User: The target is a bacterial DUF4440 domain-containing protein.

Target sequence: MSNDEQAIRTLIDTWMSASRRGDTAVVLDLMTDDVVFMTPGRPPFGKVAFAAMSAQMQNVQMEGTAEIEELQVAGDWAFVRNHLNITIRPPGEAAPVHYAGYTLTILRKDASGRWRLSRDANLVAPKV

Starting nanobody, numbered sequentially: QVQLVESGGGLVQPGGSLRLSCVASGFFTNLAIDNWFRQAPGKEREFVAGVRGGTGKTYYADSVKGRFTVSRDDAKNTVYLQMNSLKPEDTGVYYCKRIDVGLFGFLWGQGTQVTVSS

A model of the two together, with the target as the first chain:
């Protein structure tokens, strides 16, 4: 495993763990200033919108995993295809609720050698 | 800036109806779970009803099943609670809560008062 591949795997692990504990500062530091997030049914949004949404929210207790299914490094660019699984128990539900799906993530390495998430297309959806 | 604002509360006689609205402003992902809670004086906040984004599946506390209906209007980013056959026991402050699954977060609205009395 290359140093770049290991750094990207570590970035994804850090993203997931920081997200679960509500550490928004860590999550924001893992993305480029010009990041673009894409989700179905909504216009793309960037870092400012991400920060504003996160700052107004309290952390929700969720179980979540990201399994890297494909990782390719090409110089200062990389992409990752993740399979995400998220489980929560909303109030009033008898059983846990499951969300799953793929993301396609593009990453960039800056001049200091640090990788950051630059683009993210998120296809996660509710499971039956 | 993101926020949830409830409206539609008021004073109503037993057997009456009210429709509550919860307008979400700011940017949210499409993976939302919207809930209504209520809090009577001196009691803990309790779950009333909820609706899942995407599937539209609804779920209710036993005490309100058959009387209350929750729904979403995604174009208006609004969640409704239609309350029929109201009872004095339904009196309280009604709050909406949105869970954004994509952001691993939730927030509460400020609440709207519902009073059911003759």
């Amino acid at each position: 495993m290359s140093n770049d591949e290991q750094a990207i795997r570590t970035l994804i692990d850090t993203w997931m763990s920081a997200s679960r504990r509500g550490d928004t500062a860590v999550v924001l530091d893992l993305m480029t200033d010009d990041v673009v997030f894409m989700t179905p049914g909504r216009p793309p949004f960037g870092k400012v919108a991400f920060a504003a949404m996160s700052a107004q929210m309290q952390n929700v207790q969720m179980e979540g995993t990201a399994e890297i299914e494909e990782l390719q490094v090409a110089g200062d660019w990389a992409f990752v295809r993740n399979h995400l699984n998220i489980t929560i128990r909303p109030p009033g539900e008898a059983a846990p609720v499951h969300y799953a799906g793929y993301t396609l993530t593009i990453l960039r390495k800056d001049a200091s050698g640090r990788w950051r998430l630059s683009r993210d297309a998120n296809l996660v959806a509710p499971k039956v | 800036q993101v926020q949830l604002v409830e409206s539609g509360g008021g004073l109503v006689q037993p057997g009456g109806s009210l429709r509550l609205s919860c307008v979400a402003s700011g940017f949210f992902t499409n993976l939302a779970i919207d809930n209504w809670f209520r809090q009577a004086p001196g009691k803990e906040r309790e779950f009333v009803a909820g609706v899942r984004g995407g599937t539209g599946k609804t779920y209710y506390a036993d005490s309100v099943k058959g009387r209350f209906t929750v729904s979403r209007d995604d174009a208006k980013n609004t969640v409704y609670l239609q309350m029929n056959s109201l009872k004095p026991e339904d009196t309280g402050v009604y709050y909406c809560k949105r869970i954004d699954v994509g952001l691993f977060g939730f927030l509460w609205g400020q609440g709207t008062q519902v009073t059911v009395s003759s």

Reply: All structures and binding effects here are computed, and none is measured.

User: What does L31F/I33V do in the nanobody's CDR1? L31 touches target Y99 and V124, and I33 touches target I88, P90 and Y99.

Reply: This design is predicted to bind more weakly, so the start remains the parent. F31 meets target N122 and V124, while the shorter V33 keeps only P90. Both lose target Y99, which may explain the drop.

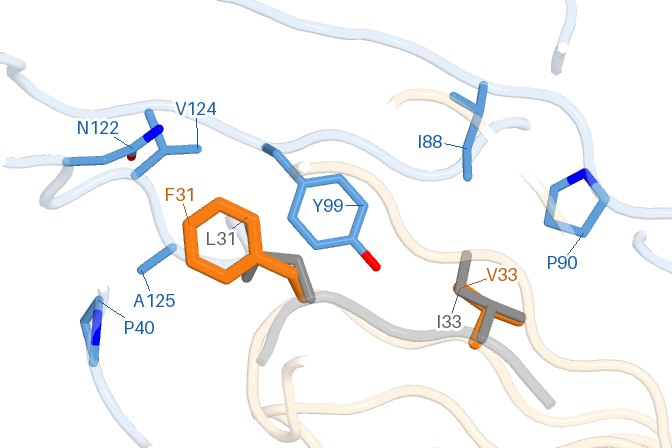
L31F/I33V near target Y99, P90 and V124, with old side chains gray, new ones orange and target residues blue. These views use one predicted model apiece and draw its polar contacts as dashes; the text counts only contacts that most of the models share.

User: What about F28P/G54Y/I99L/F106P? Binder F28 touches target M57, G54 grazes P126, I99 grazes V60 and I88, and F106 lies along Q58 to V60, with a backbone hydrogen bond to Q58.

Reply: The calculation strongly disfavors it and finds no reliable binding pose. Proline lacks a backbone NH, so P106 could break the bond to target Q58, but any of the four swaps may contribute.

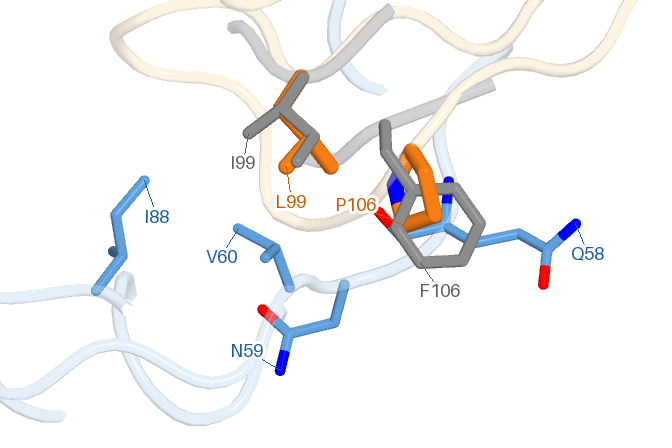
F106P and I99L, overlaid on the parent's pose, near target Q58, V60 and I88.

User: And R52V in CDR2? Binder R52 forms a salt bridge with target E93 and touches V97.

Reply: The predicted effect is positive, and this becomes the parent. The salt bridge goes, but V52 keeps target V97, which binder I33 now also reaches. A compact nonpolar side chain probably suits this spot better.

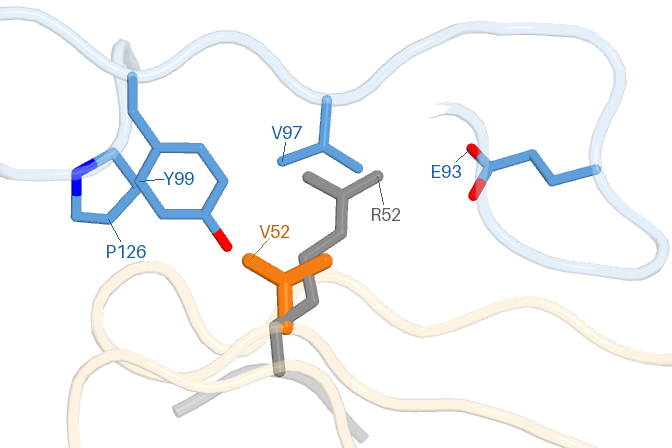
R52V near target E93 and V97.

User: Next is T55I/F104W. Binder T55 touches target P126, while F104 in CDR3 contacts S19, R20, M62 and I86 and pairs backbones with V60.

Reply: The pair is expected to enhance affinity, and both swaps carry forward. I55 stays on target P126. W104 trades target I86 for M16, keeps its other contacts and adds a backbone hydrogen bond with N59. The larger ring may fill its site better, though I55 could share the credit.

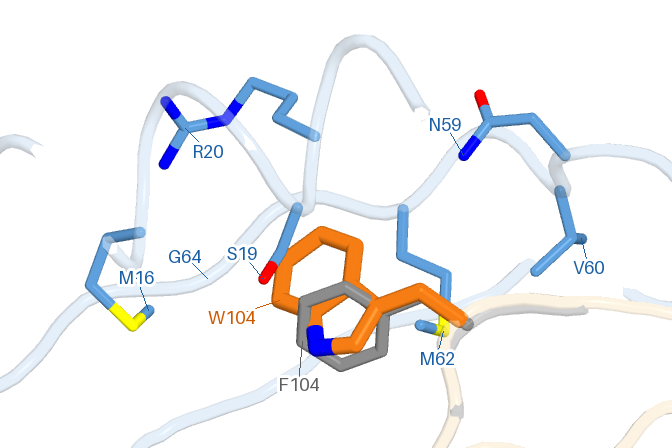
F104W near target M16, S19, R20 and M62.

User: How does L31G/G53R fare? Binder L31 rests on target Y99 and V124, and G53 skims P126.

Reply: It is disfavored by the calculation. G31 hardly reaches target Y99, and R53 sits near target R42. Lost nonpolar contact and repulsion between positive charges are both plausible costs.

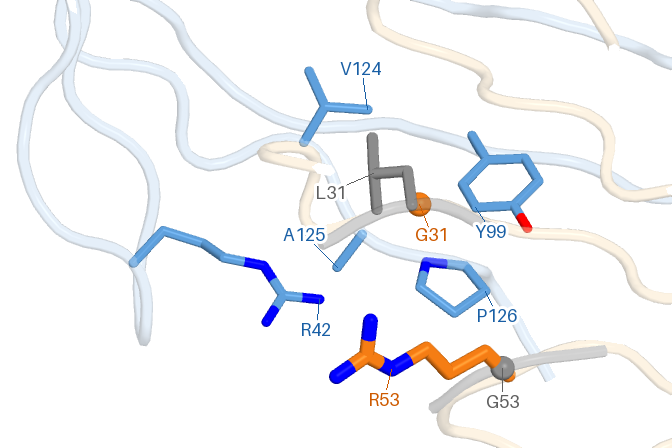
L31G/G53R near target R42, Y99 and V124.

User: Consider L31Y/V101F/W104H/G105M. Binder L31 and V101 share target Y99, W104 lies against M16, S19, R20 and M62, and G105 brushes M57 to V60.

Reply: Much weaker binding is predicted, and the pose shifts. Y31 moves to target P40 and G41, F101 reaches P126, and M105 presses against S54 and M57 to Q58 and N59. H104 hydrogen-bonds to target Y99 but leaves M16, S19 and R20. The added bulk may displace the loops, with no single swap clearly responsible.

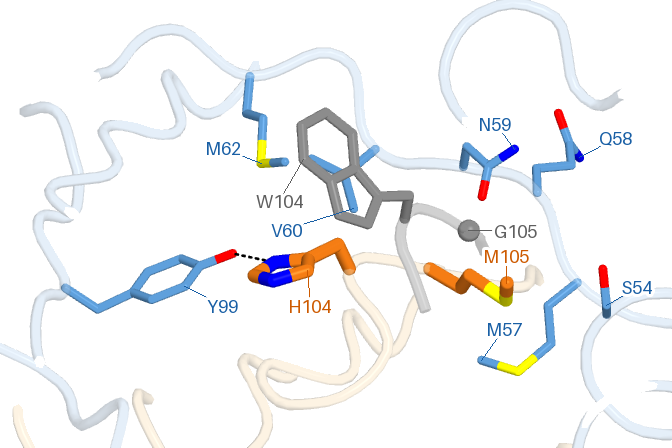
W104H and G105M near target S54, M57, M62 and Y99.

User: What happens with F27L/L107V? Binder F27 covers target R42, F45 and M53, and L107 touches M57.

Reply: Predicted affinity is about the same, so the parent stays. L27 keeps only target M53, and V107 just grazes Q56. The lost contacts seem to matter little.

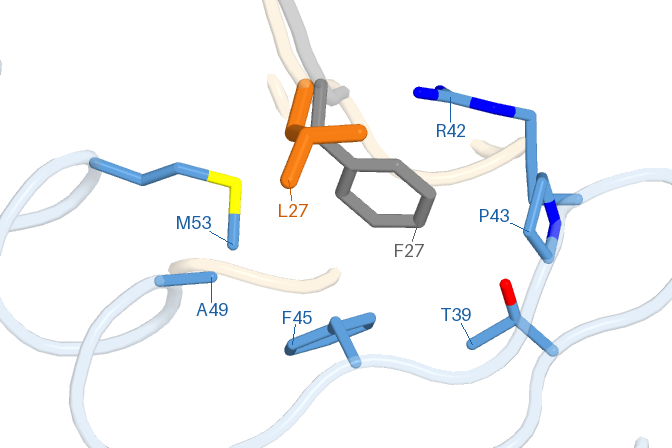
F27L near target R42, F45 and M53.

User: And G105D alone? Binder G105 only brushes target M57 to V60.

Reply: That swap is expected to reduce affinity sharply. D105 contacts target S54, and binder F28 and D100 both lose M57, although D100 gains a salt bridge with R42. This stretch of CDR3 probably needs glycine's small size or backbone flexibility.

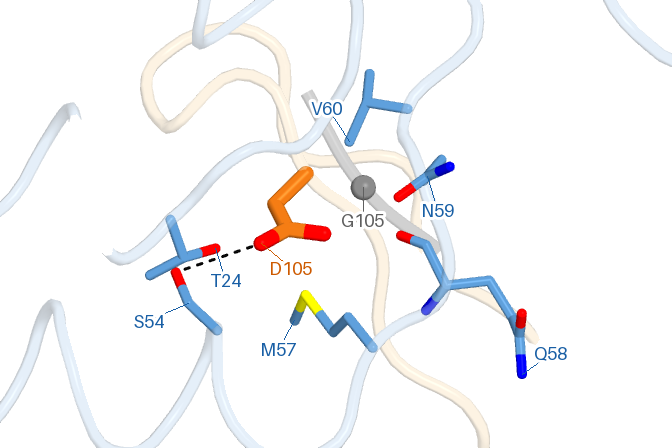
G105D near target S54 and M57 to V60.

User: What of L103K/G105N? Binder L103 sits against target F50, M53 and M57, with G105 skimming M57 to V60.

Reply: The predicted effect is strongly negative. K103 meets target F45, F50 and M53, bringing a charge to a hydrophobic patch, and N105 also contacts M53. That charge, the loss of glycine or both may be responsible.

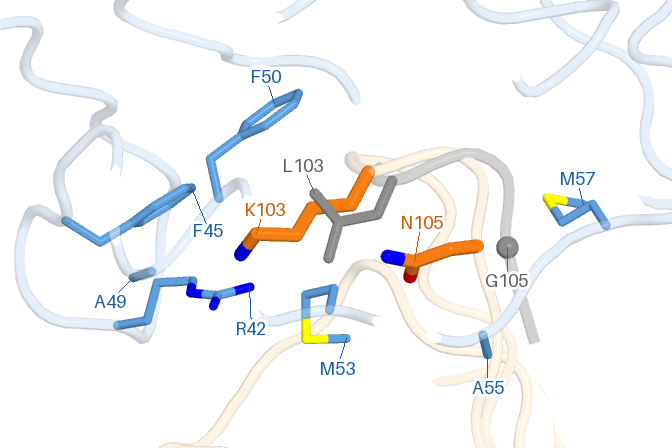
L103K/G105N near target F45, F50, M53 and M57.

User: How about F106H? Binder F106 lies along target Q58, N59 and V60, pairing backbones with Q58.

Reply: The calculation sees little difference, and the parent is kept. H106 holds the backbone bond, adds another hydrogen bond to target Q58 and loses N59. The backbone probably matters more here than the side chain.

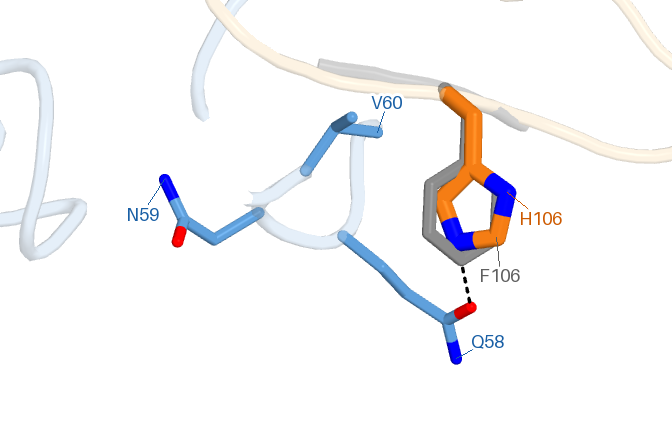
F106H near target Q58, N59 and V60.

User: What does F27R/N35W do? Binder F27 touches target R42, F45 and M53, and N35 touches P91.

Reply: It is predicted to bind more weakly. R27 keeps target F45 and M53, while W35 moves onto P90, and binder F47 and Y59 lose contacts with that target loop. Tryptophan may crowd the loop, or arginine may sit poorly near target R42.

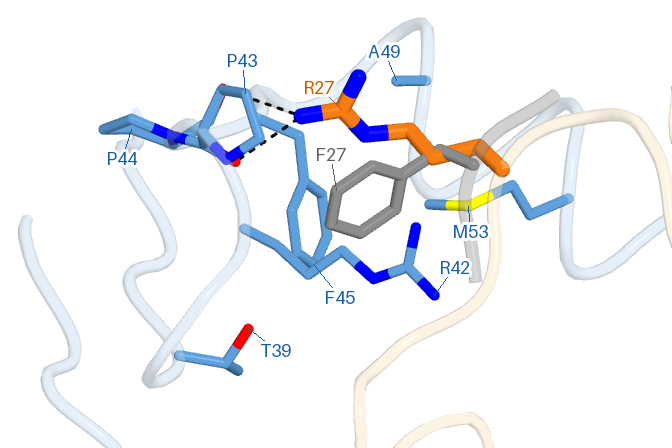
F27R near target R42, F45 and M53.

User: And K97V, at the base of CDR3? Binder K97 has no lasting contact with the target.

Reply: The calculation strongly disfavors it. V97 only grazes target P91, which binder N35 and F47 both lose. The contacts hardly explain so large a drop, but the lysine may support the loop's shape.

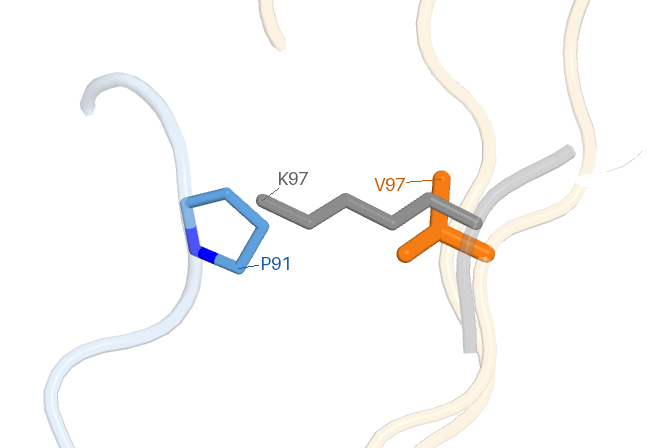
K97V near target P91.

User: Next is N30L/K57R/G102L/L103F. Binder N30 touches target P40, K57 grazes A95, G102 has no stable contact, and L103 meets F50, M53 and M57.

Reply: This design is predicted to bind more tightly and becomes the parent. L30 lies on target G41 and R42. R57 makes a salt bridge with target E93 and hydrogen bonds to the A95 and P96 backbone. L102 and F103 both reach target F45, with F103 keeping leucine's contacts. Broader hydrophobic coverage and the new polar bonds may each help.

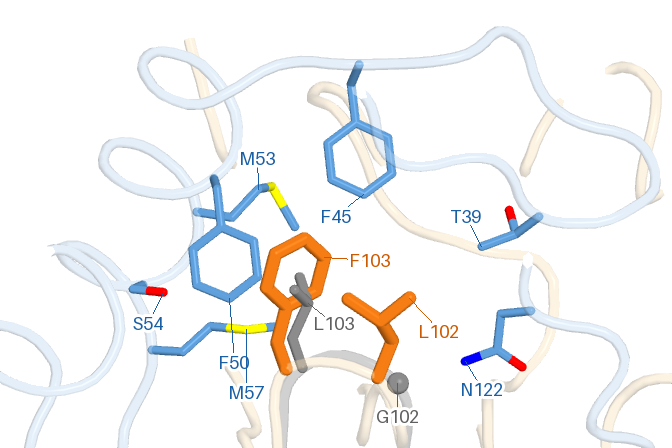
L103F and G102L near target F45, F50, M53 and M57.

User: What about R57Y/Y59F/F103Y/G105L? Binder R57 bonds to target E93, A95 and P96, Y59 touches P90, G92 and E93, F103 covers F45, F50, M53 and M57, and G105 skims M57 to V60.

Reply: A large loss of affinity is expected. Y57 has no stable contact, F59 keeps only target P90, and Y103 loses target M57, which L105 now touches. Losing the grip around target E93 and replacing the glycine are both likely costs.

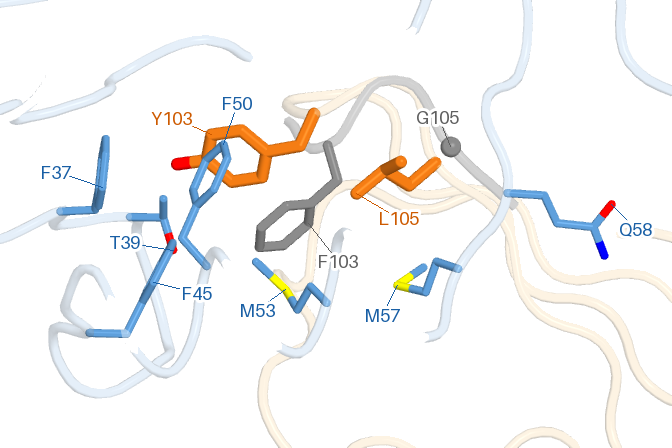
F103Y and G105L near target F45, F50, M53 and M57.

User: And F27M/F106K? Binder F27 now touches target A49 and M53, while F106 lies along Q58 to V60.

Reply: The predicted effect is roughly neutral, leaving the parent in place. M27 adds target F45, and K106 loses N59 but keeps the backbone bond to Q58. Both positions appear tolerant.

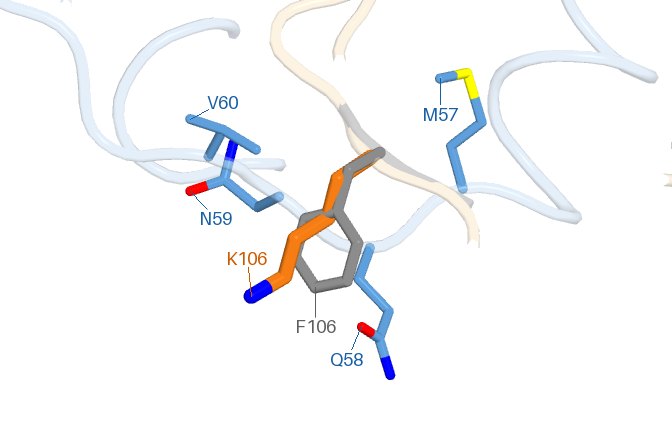
F106K near target Q58, N59 and V60.

User: What does F103Y do alone? Binder F103 contacts target F45, F50, M53 and M57.

Reply: It is disfavored by the calculation. Y103 keeps three of those partners but loses target F45. The added hydroxyl probably fits poorly in this nonpolar patch.

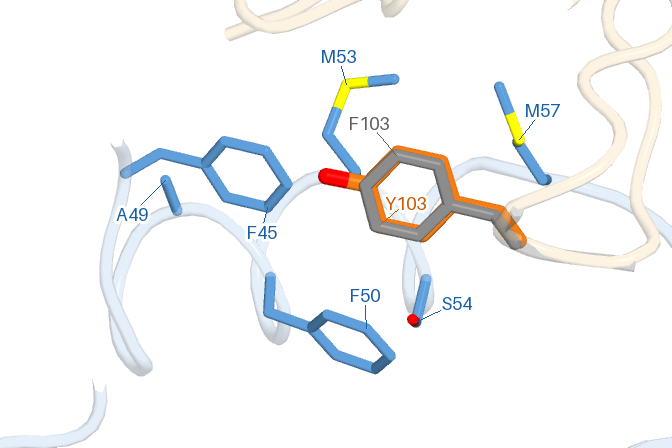
F103Y near target F45, F50, M53 and M57.

User: Which design is best overall?

Reply: The one carrying N30L/R52V/T55I/K57R/G102L/L103F/F104W, which is predicted to bind much more tightly than the start, with a confidently modelled interface.

Its sequence is: QVQLVESGGGLVQPGGSLRLSCVASGFFTLLAIDNWFRQAPGKEREFVAGVVGGIGRTYYADSVKGRFTVSRDDAKNTVYLQMNSLKPEDTGVYYCKRIDVLFWGFLWGQGTQVTVSS

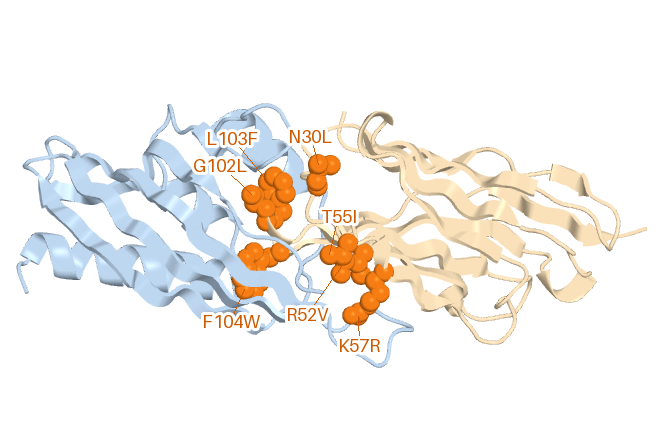
The final complex, with the target pale blue, the binder pale orange and side chains that differ from the start as orange spheres.

User: What does this target want from a binder?

Reply: The predictions favor a hydrophobic CDR3, with binder L102 and F103 on the patch formed by target F45, F50, M53 and M57, and W104 against target M16, S19, R20 and M62. Backbone bonds from binder 104 and 106 hold target Q58 to V60.

Elsewhere, they favor aliphatic side chains: binder L31 on target Y99 and V124, I33 and V52 on V97, and I55 on P126. Binder R57 supplies a positive partner for target E93. Many of these residues were only changed in groups, so their individual shares are uncertain.

Binder 27 accepts leucine or methionine, and 106 accepts histidine or lysine. The predictions argue for keeping binder G105 and K97 and avoiding a hydroxyl at 103. Less certainly, they warn against a charge at 103, proline at 106, arginine near target R42 and replacing binder L31.